A loop tryptophan, set among prolines, tyrosines and a methionine, marks the binding site on the target, a bacterial helical backbone metal receptor. The binder is a 112-residue nanobody. Nothing here is measured experimentally: all structures and binding effects are computational predictions.

Target sequence: KENLITPNPKLRACYLIWKDPYMTVGADTFIHDMLSHCGFENVFGNQLRYPVITVDDIRKANPSHLFLSSEPYPFSEKHIEALQKEFPITNIQFV

Starting nanobody: EVQLVESGGGLVQAGGSLRLSCVASGITVEGLVLAWYRQPPGNERDWVATIVNEYTRYADSVKGRFTVSRDNAKNTLYLQMNSLEPEDTATYYCWDWDRRIWGQGTLVTVSS

The predicted pose of the binder on its target:
Amino acid sequence: KENLITPNPKLRACYLIWKDPYMTVGADTFIHDMLSHCGFENVFGNQLRYPVITVDDIRKANPSHLFLSSEPYPFSEKHIEALQKEFPITNIQFV
Amino acid sequence: EVQLVESGGGLVQAGGSLRLSCVASGITVEGLVLAWYRQPPGNERDWVATIVNEYTRYADSVKGRFTVSRDNAKNTLYLQMNSLEPEDTATYYCWDWDRRIWGQGTLVTVSS
Repeated sequence: KENLITPNPKLRACYLIWKDPYMTVGADTFIHDMLSHCGFENVFGNQLRYPVITVDDIRKANPSHLFLSSEPYPFSEKHIEALQKEFPITNIQFV
Repeated sequence: EVQLVESGGGLVQAGGSLRLSCVASGITVEGLVLAWYRQPPGNERDWVATIVNEYTRYADSVKGRFTVSRDNAKNTLYLQMNSLEPEDTATYYCWDWDRRIWGQGTLVTVSS
């Protein structure tokens, strides 16, 4: 019996690098390693390279944080605003 | 070790076409975020095009004239350049976005 160790859940993140379609980062990427170093669990870390995902995929993965890159796709404030409507309680920010 | 080697540059008349190749070694091009940049003489390196899987983006100055593509069997990235203009004169580089690796470049000169 063991109930003396309660692991702290890592903050769960999705990192977007492309739109139309949305693409995220998998486990074999630099960004995946960076997320881990910053204390985040990559919610798509069971995939490789740069998988295509939908808004519904993100919703099902239910990250607490959604990071938008400025390259290779030039995400901007309008993209944050649109995503915030889809994910009202998610922390969405540029990286 | 990962290397990107560009080829196919040369002298071409305005209105002409040229296809550049970027052969990768030490990595497989399939699924990578790869790009073409160019550096006109005396200027900074400018973004030209990016490909990831079957999706592409192009700089406005080349849209409709240039096509980026990938041949996974040959582990090669291509840039097809049509309707070339003297302003396209530059050294062209391929770029692996994730690993921050450049090729050595291939010179394209477009004469009027």

Numbering is sequential along each chain. Substituted positions always belong to the nanobody, and each mutant is built from and compared with the incumbent, the best design so far, beginning with the starting sequence.

## Mutant 1

T28→S and G31→T alter CDR1 residues that graze target R49, while D98→G removes a CDR3 carboxylate that hydrogen-bonds to target Y50 and the F30 backbone. The mutant underperforms in silico. T31 packs against target R49, but both D98 hydrogen bonds vanish, as does nanobody E30's backbone bond to R49. These polar losses are a plausible cause.

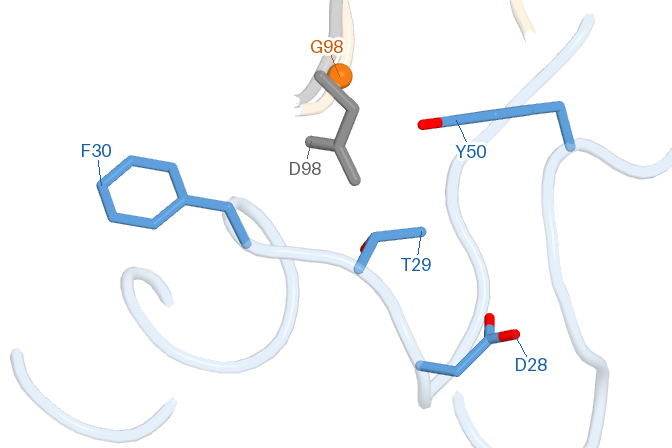
D98→G near target F30 and Y50, with the old side chain gray, the new one orange and target residues blue. Each close-up shows one of several predicted models, with close polar atoms joined by dashes; the text goes by what most predictions agree on, which may be fewer bonds.

## Mutant 2

E30→K changes a CDR1 residue with a backbone bond to target R49, and W97→L replaces a CDR3 indole lying against target I17, I31, Y50, E71 and P72. The pair is predicted to impair binding. K30 preserves the bond, but L97 reaches only target P72, suggesting that leucine is too small here.

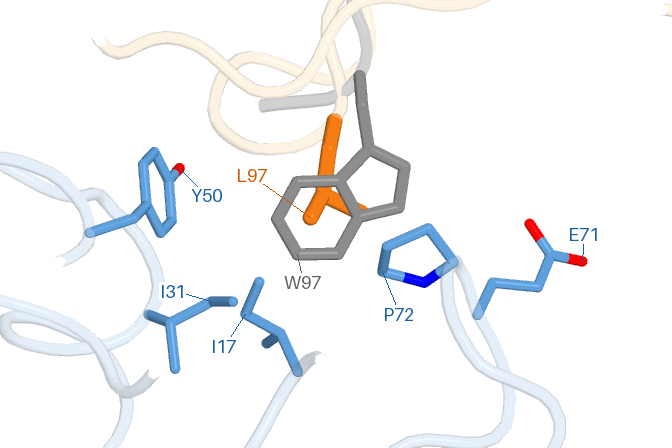
W97→L among target I17, I31, Y50, E71 and P72.

## Mutant 3

V33→P alters a CDR1 contact with target Y50 and P72, and D98→Y replaces the hydrogen-bonding aspartate. The result is computed to be strongly unfavorable, with no reliable binding arrangement. Proline may distort the backbone, or tyrosine may crowd the aspartate's site.

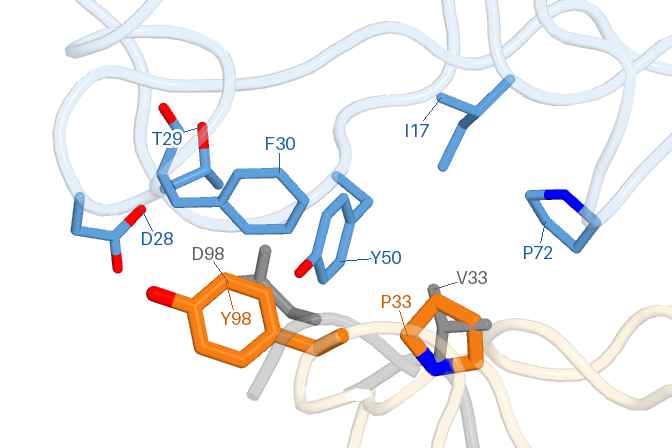
D98→Y and V33→P near target F30, Y50 and P72.

## Mutant 4

T50→R and Y55→P change CDR2 residues that rest on target W18, with Y55 also covering target P21 and M23. This mutant underperforms badly in silico and cannot be placed with confidence. Arginine's bulk and the loss of the aromatic ring are both possible reasons.

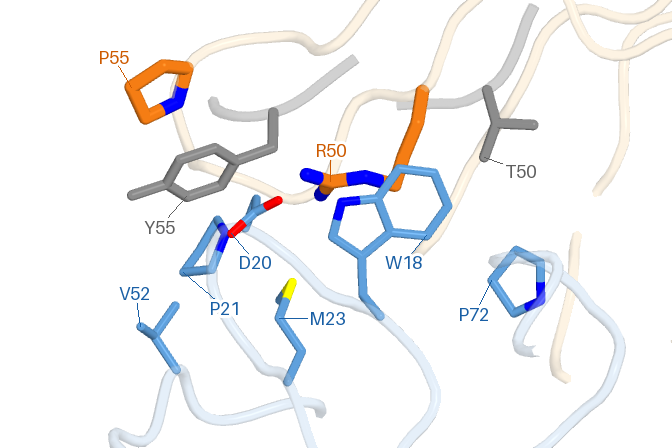
T50→R and Y55→P near target W18, P21 and M23.

## Mutant 5

L32→T changes a CDR1 residue that brushes target R49, and Y55→N removes the ring from target W18, P21 and M23. Together they are computed to be unfavorable. T32 behaves much like leucine, whereas N55 retains only target W18. A short amide probably covers this nonpolar patch poorly.

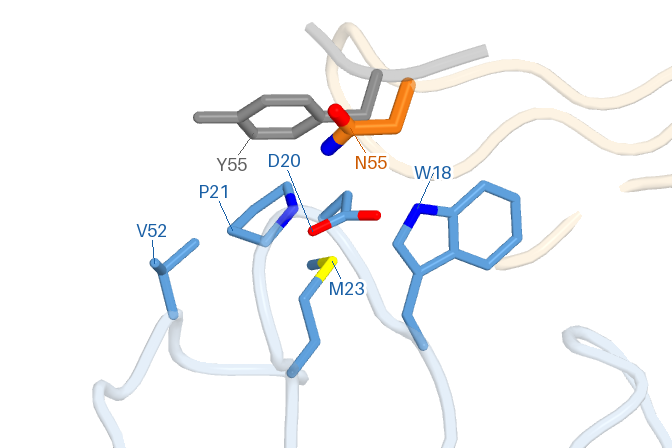
Y55→N beside target W18, P21 and M23.

## Mutant 6

V52→I enlarges a CDR2 side chain touching target W18 and M23. It comes with V29→I and R100→K, at positions without stable target contacts. The mutant outperforms in silico and becomes the incumbent, with all three substitutions retained. I52 now also reaches target Y50, while the other two remain unengaged. Fuller hydrophobic packing may contribute, though its effect is not isolated.

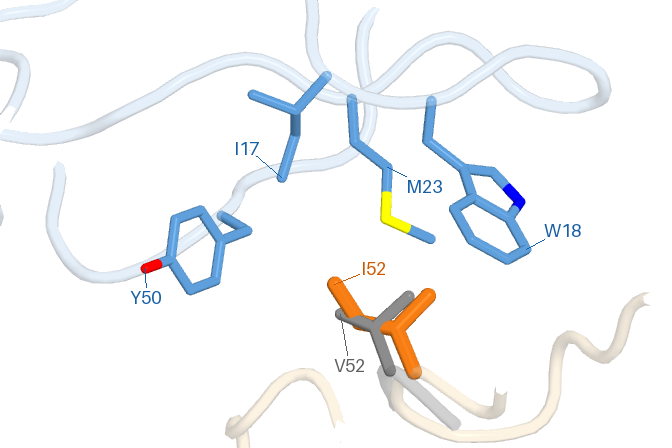
V52→I among target W18, M23 and Y50.

## Mutant 7

T50→A trims a contact with target W18, and R57→L replaces a CDR2 arginine lying along target W18, Y73 and P74. The pair is predicted to impair binding severely. Both new residues still touch target W18, and L57 keeps Y73 but loses P74. That modest change does not fully explain so large a decline.

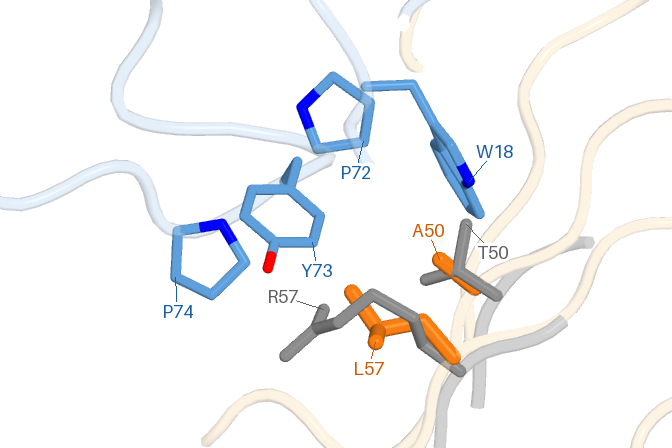
R57→L and T50→A near target W18, Y73 and P74.

## Mutant 8

V33→E introduces charge against target Y50 and P72, while T50→L enlarges a neighbor of target W18. Computed binding is strongly unfavorable, and no dependable complex emerges. Burying a carboxylate among rings is likely costly, and leucine may not fit the threonine's space.

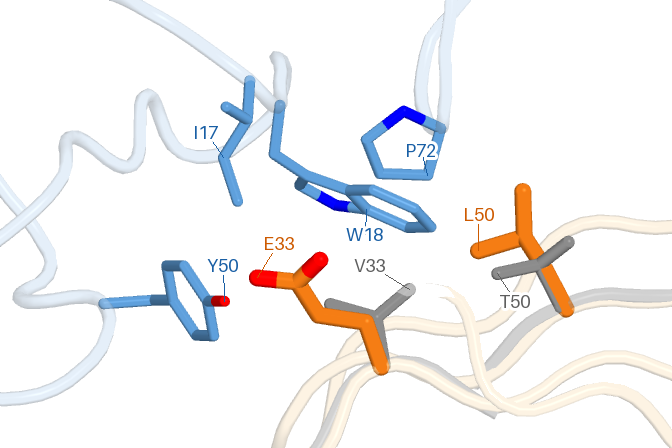
V33→E and T50→L laid onto the earlier design's pose, near target W18, Y50 and P72.

## Mutant 9

N53→Y replaces a CDR2 asparagine that has no persistent target contact. This substitution is predicted to improve binding and is carried forward. Y53 packs against target M23 and Y50 and hydrogen-bonds to the Y50 backbone, while nanobody G31 gains a backbone bond to target R49. Tyrosine appears to suit a site offering both nonpolar surface and a polar backbone partner.

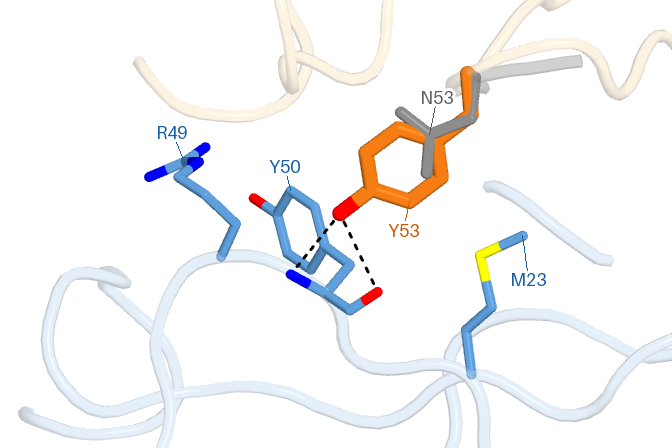
N53→Y beside target M23, R49 and Y50.

## Mutant 10

V33→T adds a hydroxyl against target Y50 and P72, and I52→L reshapes the contact with target W18, M23 and Y50. The mutant underperforms by a wide margin in silico. L52 keeps its partners, but T33 loses target Y50 and nanobody W97 loses target I17. Polarity at position 33 may disturb the shared packing, although leucine could contribute.

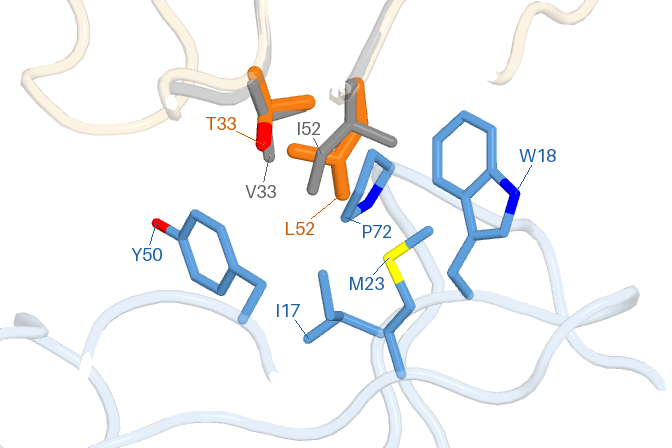
I52→L and V33→T near target I17, W18, M23, Y50 and P72.

## Mutant 11

Y53→V removes the ring on target M23 and Y50, T56→S alters a faint CDR2 contact with target W18, and W97→Y replaces the indole spanning target I17 to P72. The combination is computed to be highly unfavorable. V53 only grazes target M23. Y97 loses target I17 but gains F30 and a bond to the E71 backbone.

Nanobody D98 shifts toward target F30, giving up its packing on Y50 and a salt bridge to R49 that is present in the incumbent. Nanobody G31 also loses its bond to R49. The losses around target R49 and Y50 probably outweigh the gains.

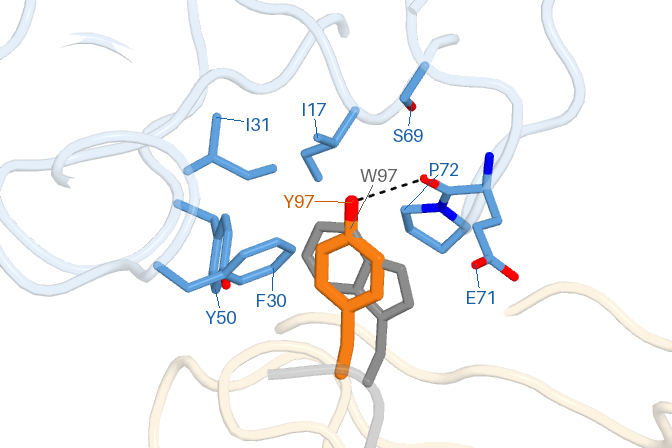
W97→Y among target I17, F30, I31, Y50, E71 and P72.

## Mutant 12

L32→F enlarges the residue brushing target R49, and R99→Q neutralizes a CDR3 residue without lasting target contact. The pair outperforms the incumbent in silico, and both substitutions are kept. F32 packs against target R49, while Q99 stays unengaged. Aromatic rings pair well with arginine, making F32 the likelier contributor, though a charge effect remains possible.

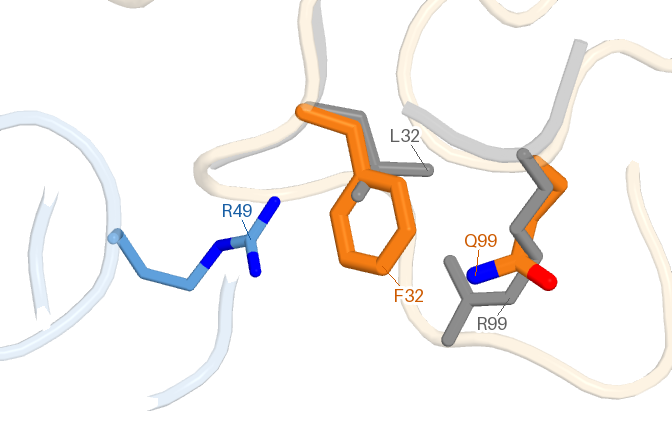
L32→F and R99→Q, with target R49.

## Mutant 13

T50→E alone changes the threonine against target W18. It is predicted to impair binding. E50 touches target P72 as well as W18, but the added contact probably cannot repay the cost of stripping water from a carboxylate with no salt-bridge partner.

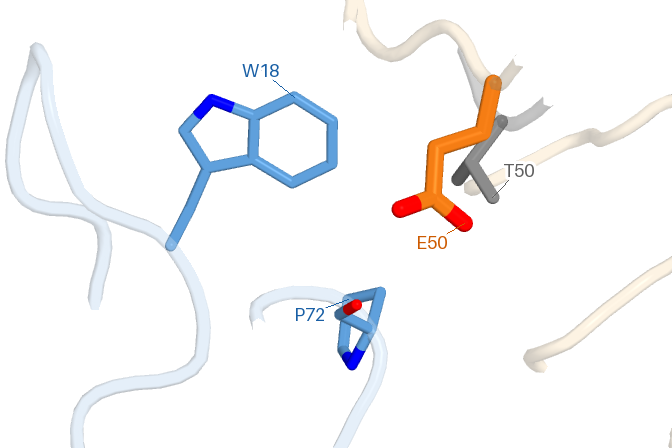
T50→E beside target W18 and P72.

## Mutant 14

F32→L and I52→V restore the starting residues at contacts with target R49 and the W18, M23 and Y50 cluster, respectively. D98→L removes the carboxylate bonded to target R49 and Y50. In silico, this mutant underperforms markedly. L32 and L98 make only glancing contacts, V52 loses target Y50, and nanobody G31's backbone bond disappears. The weakened hold on target R49 and Y50 is the likely explanation.

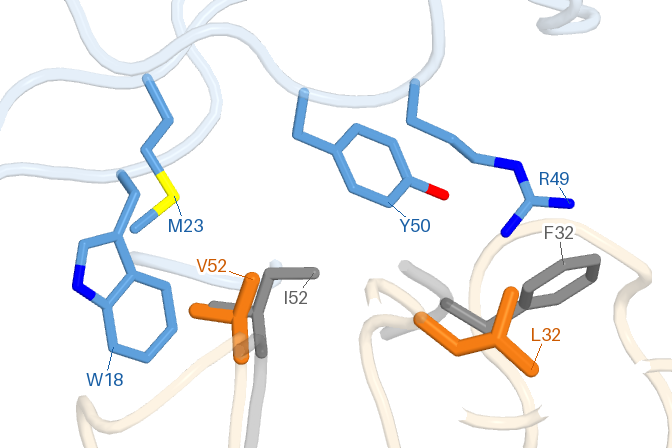
I52→V and F32→L near target W18, M23, R49 and Y50.

## Mutant 15

F32→L removes the ring on target R49, I52→L alters the contact with target W18, M23 and Y50, and R57→V shortens the residue along target W18, Y73 and P74. The set is computed to be unfavorable. L52 and V57 keep their partners, and nanobody framework residue W47 gains target P74, but L32 merely skims R49. That loss may matter, as may arginine's missing charge and length.

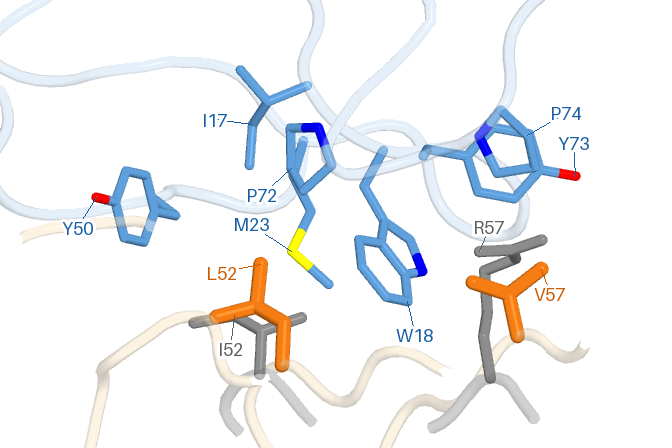
R57→V and I52→L near target W18, M23, Y50, Y73 and P74.

## Mutant 16

G31→N changes the glycine bonded to target R49, I52→V trims the contact with target W18, M23 and Y50, and Y53→N removes the ring on M23 and Y50. Binding is predicted to be impaired. V52 keeps its partners, N31 packs on target R49 without the bond, and N53 scarcely reaches Y50. Undoing the gains of mutant 9 plausibly accounts for the decline.

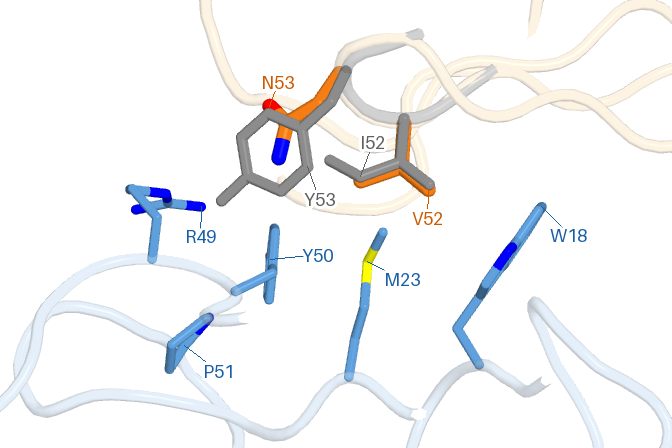
I52→V and Y53→N near target W18, M23, R49 and Y50.

## Mutant 17

V33→I enlarges the contact with target Y50 and P72, I52→V shrinks the one with W18, M23 and Y50, and Y55→F removes the hydroxyl from the ring on W18, P21 and M23. The mutant performs comparably in silico, and the incumbent stays. I33 and F55 keep their partners, while V52 loses target Y50. These conservative hydrophobic exchanges seem tolerated, although their effects could offset one another.

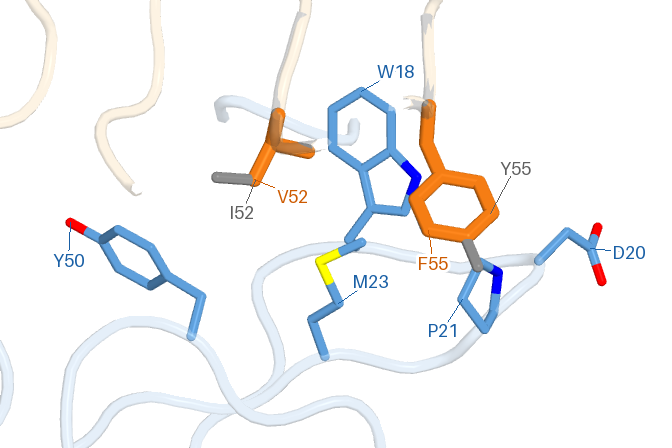
Y55→F and I52→V near target W18, P21, M23 and Y50.

## Mutant 18

T50→A shortens a neighbor of target W18, and Y55→K replaces the ring over target W18, P21 and M23 with a flexible cation. The pair is predicted to impair binding greatly, leaving the complex poorly defined. Weakening both contacts with the target tryptophan may remove an anchor.

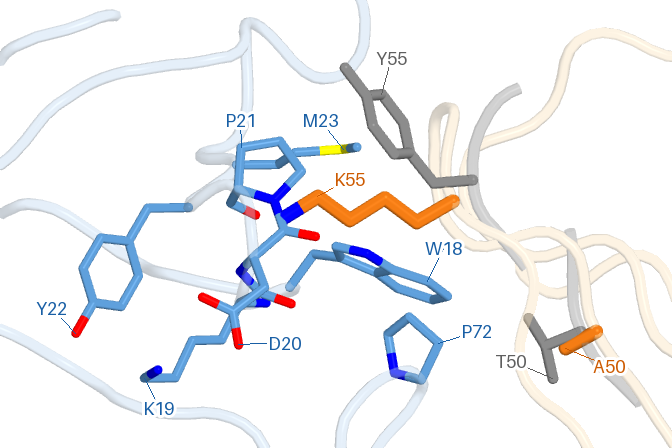
Y55→K and T50→A laid onto the earlier design's pose, near target W18, P21 and M23.

## Mutant 19

F32→Y adds a hydroxyl to the ring against target R49. The effect is computed to be neutral, so the incumbent is retained. Y32 packs on the same arginine, suggesting that the ring supplies the useful interaction.

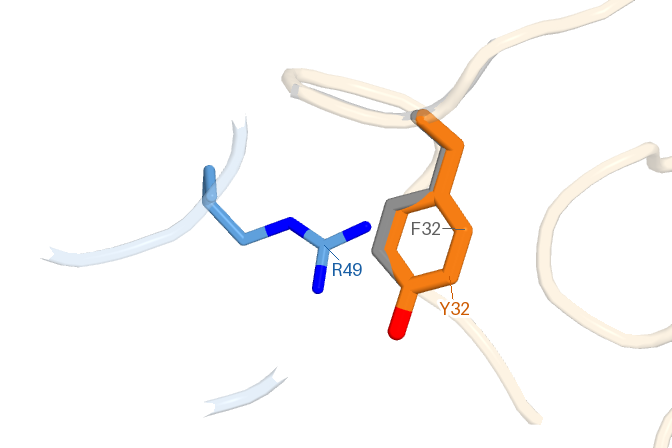
F32→Y beside target R49.

## What the predictions favor

Mutant 12 is the best design overall and outperforms the start by a large margin in silico, with a confidently predicted interface. It carries V29→I, L32→F, V52→I, N53→Y, R99→Q and R100→K.

Final nanobody: EVQLVESGGGLVQAGGSLRLSCVASGITIEGFVLAWYRQPPGNERDWVATIIYEYTRYADSVKGRFTVSRDNAKNTLYLQMNSLEPEDTATYYCWDWDQKIWGQGTLVTVSS

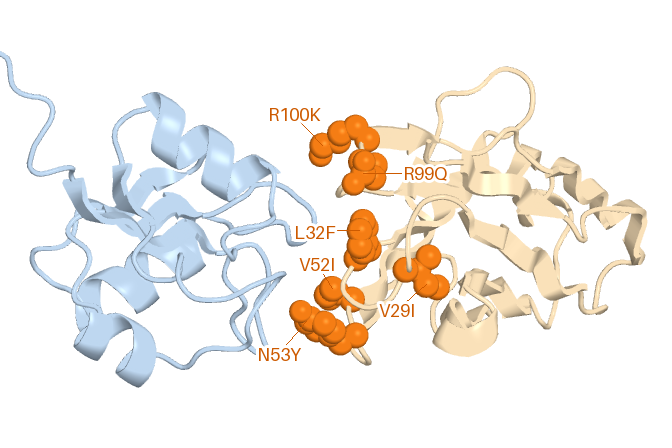
The final complex, with the target pale blue, the nanobody pale orange and side chains that differ from the start as orange spheres.

The predictions favor broad aromatic coverage of this site. Nanobody W97 spans target I17, F30, I31, Y50, E71 and P72, and mutants with leucine or tyrosine there fare worse. Target W18, P21 and M23 suit tyrosine or phenylalanine at nanobody position 55. Target R49 suits either ring at position 32, and Y53 adds packing and a backbone bond at target Y50.

Between the rings, the models prefer branched hydrophobic residues, valine or isoleucine, at nanobody positions 33 and 52. T50 and R57 are best kept against target W18, since every mutant replacing either underperforms, although only T50→E is tested alone. The favored polar contacts come from nanobody D98, to target R49 and Y50, and from the G31 backbone, to R49.

The predictions argue against proline or polar residues at position 33, nonaromatic residues at 55, a carboxylate at 50, and removal of the aspartate at 98. Most of these preferences are inferred from combined substitutions, and N53→Y is the only predicted improvement traced to a single change.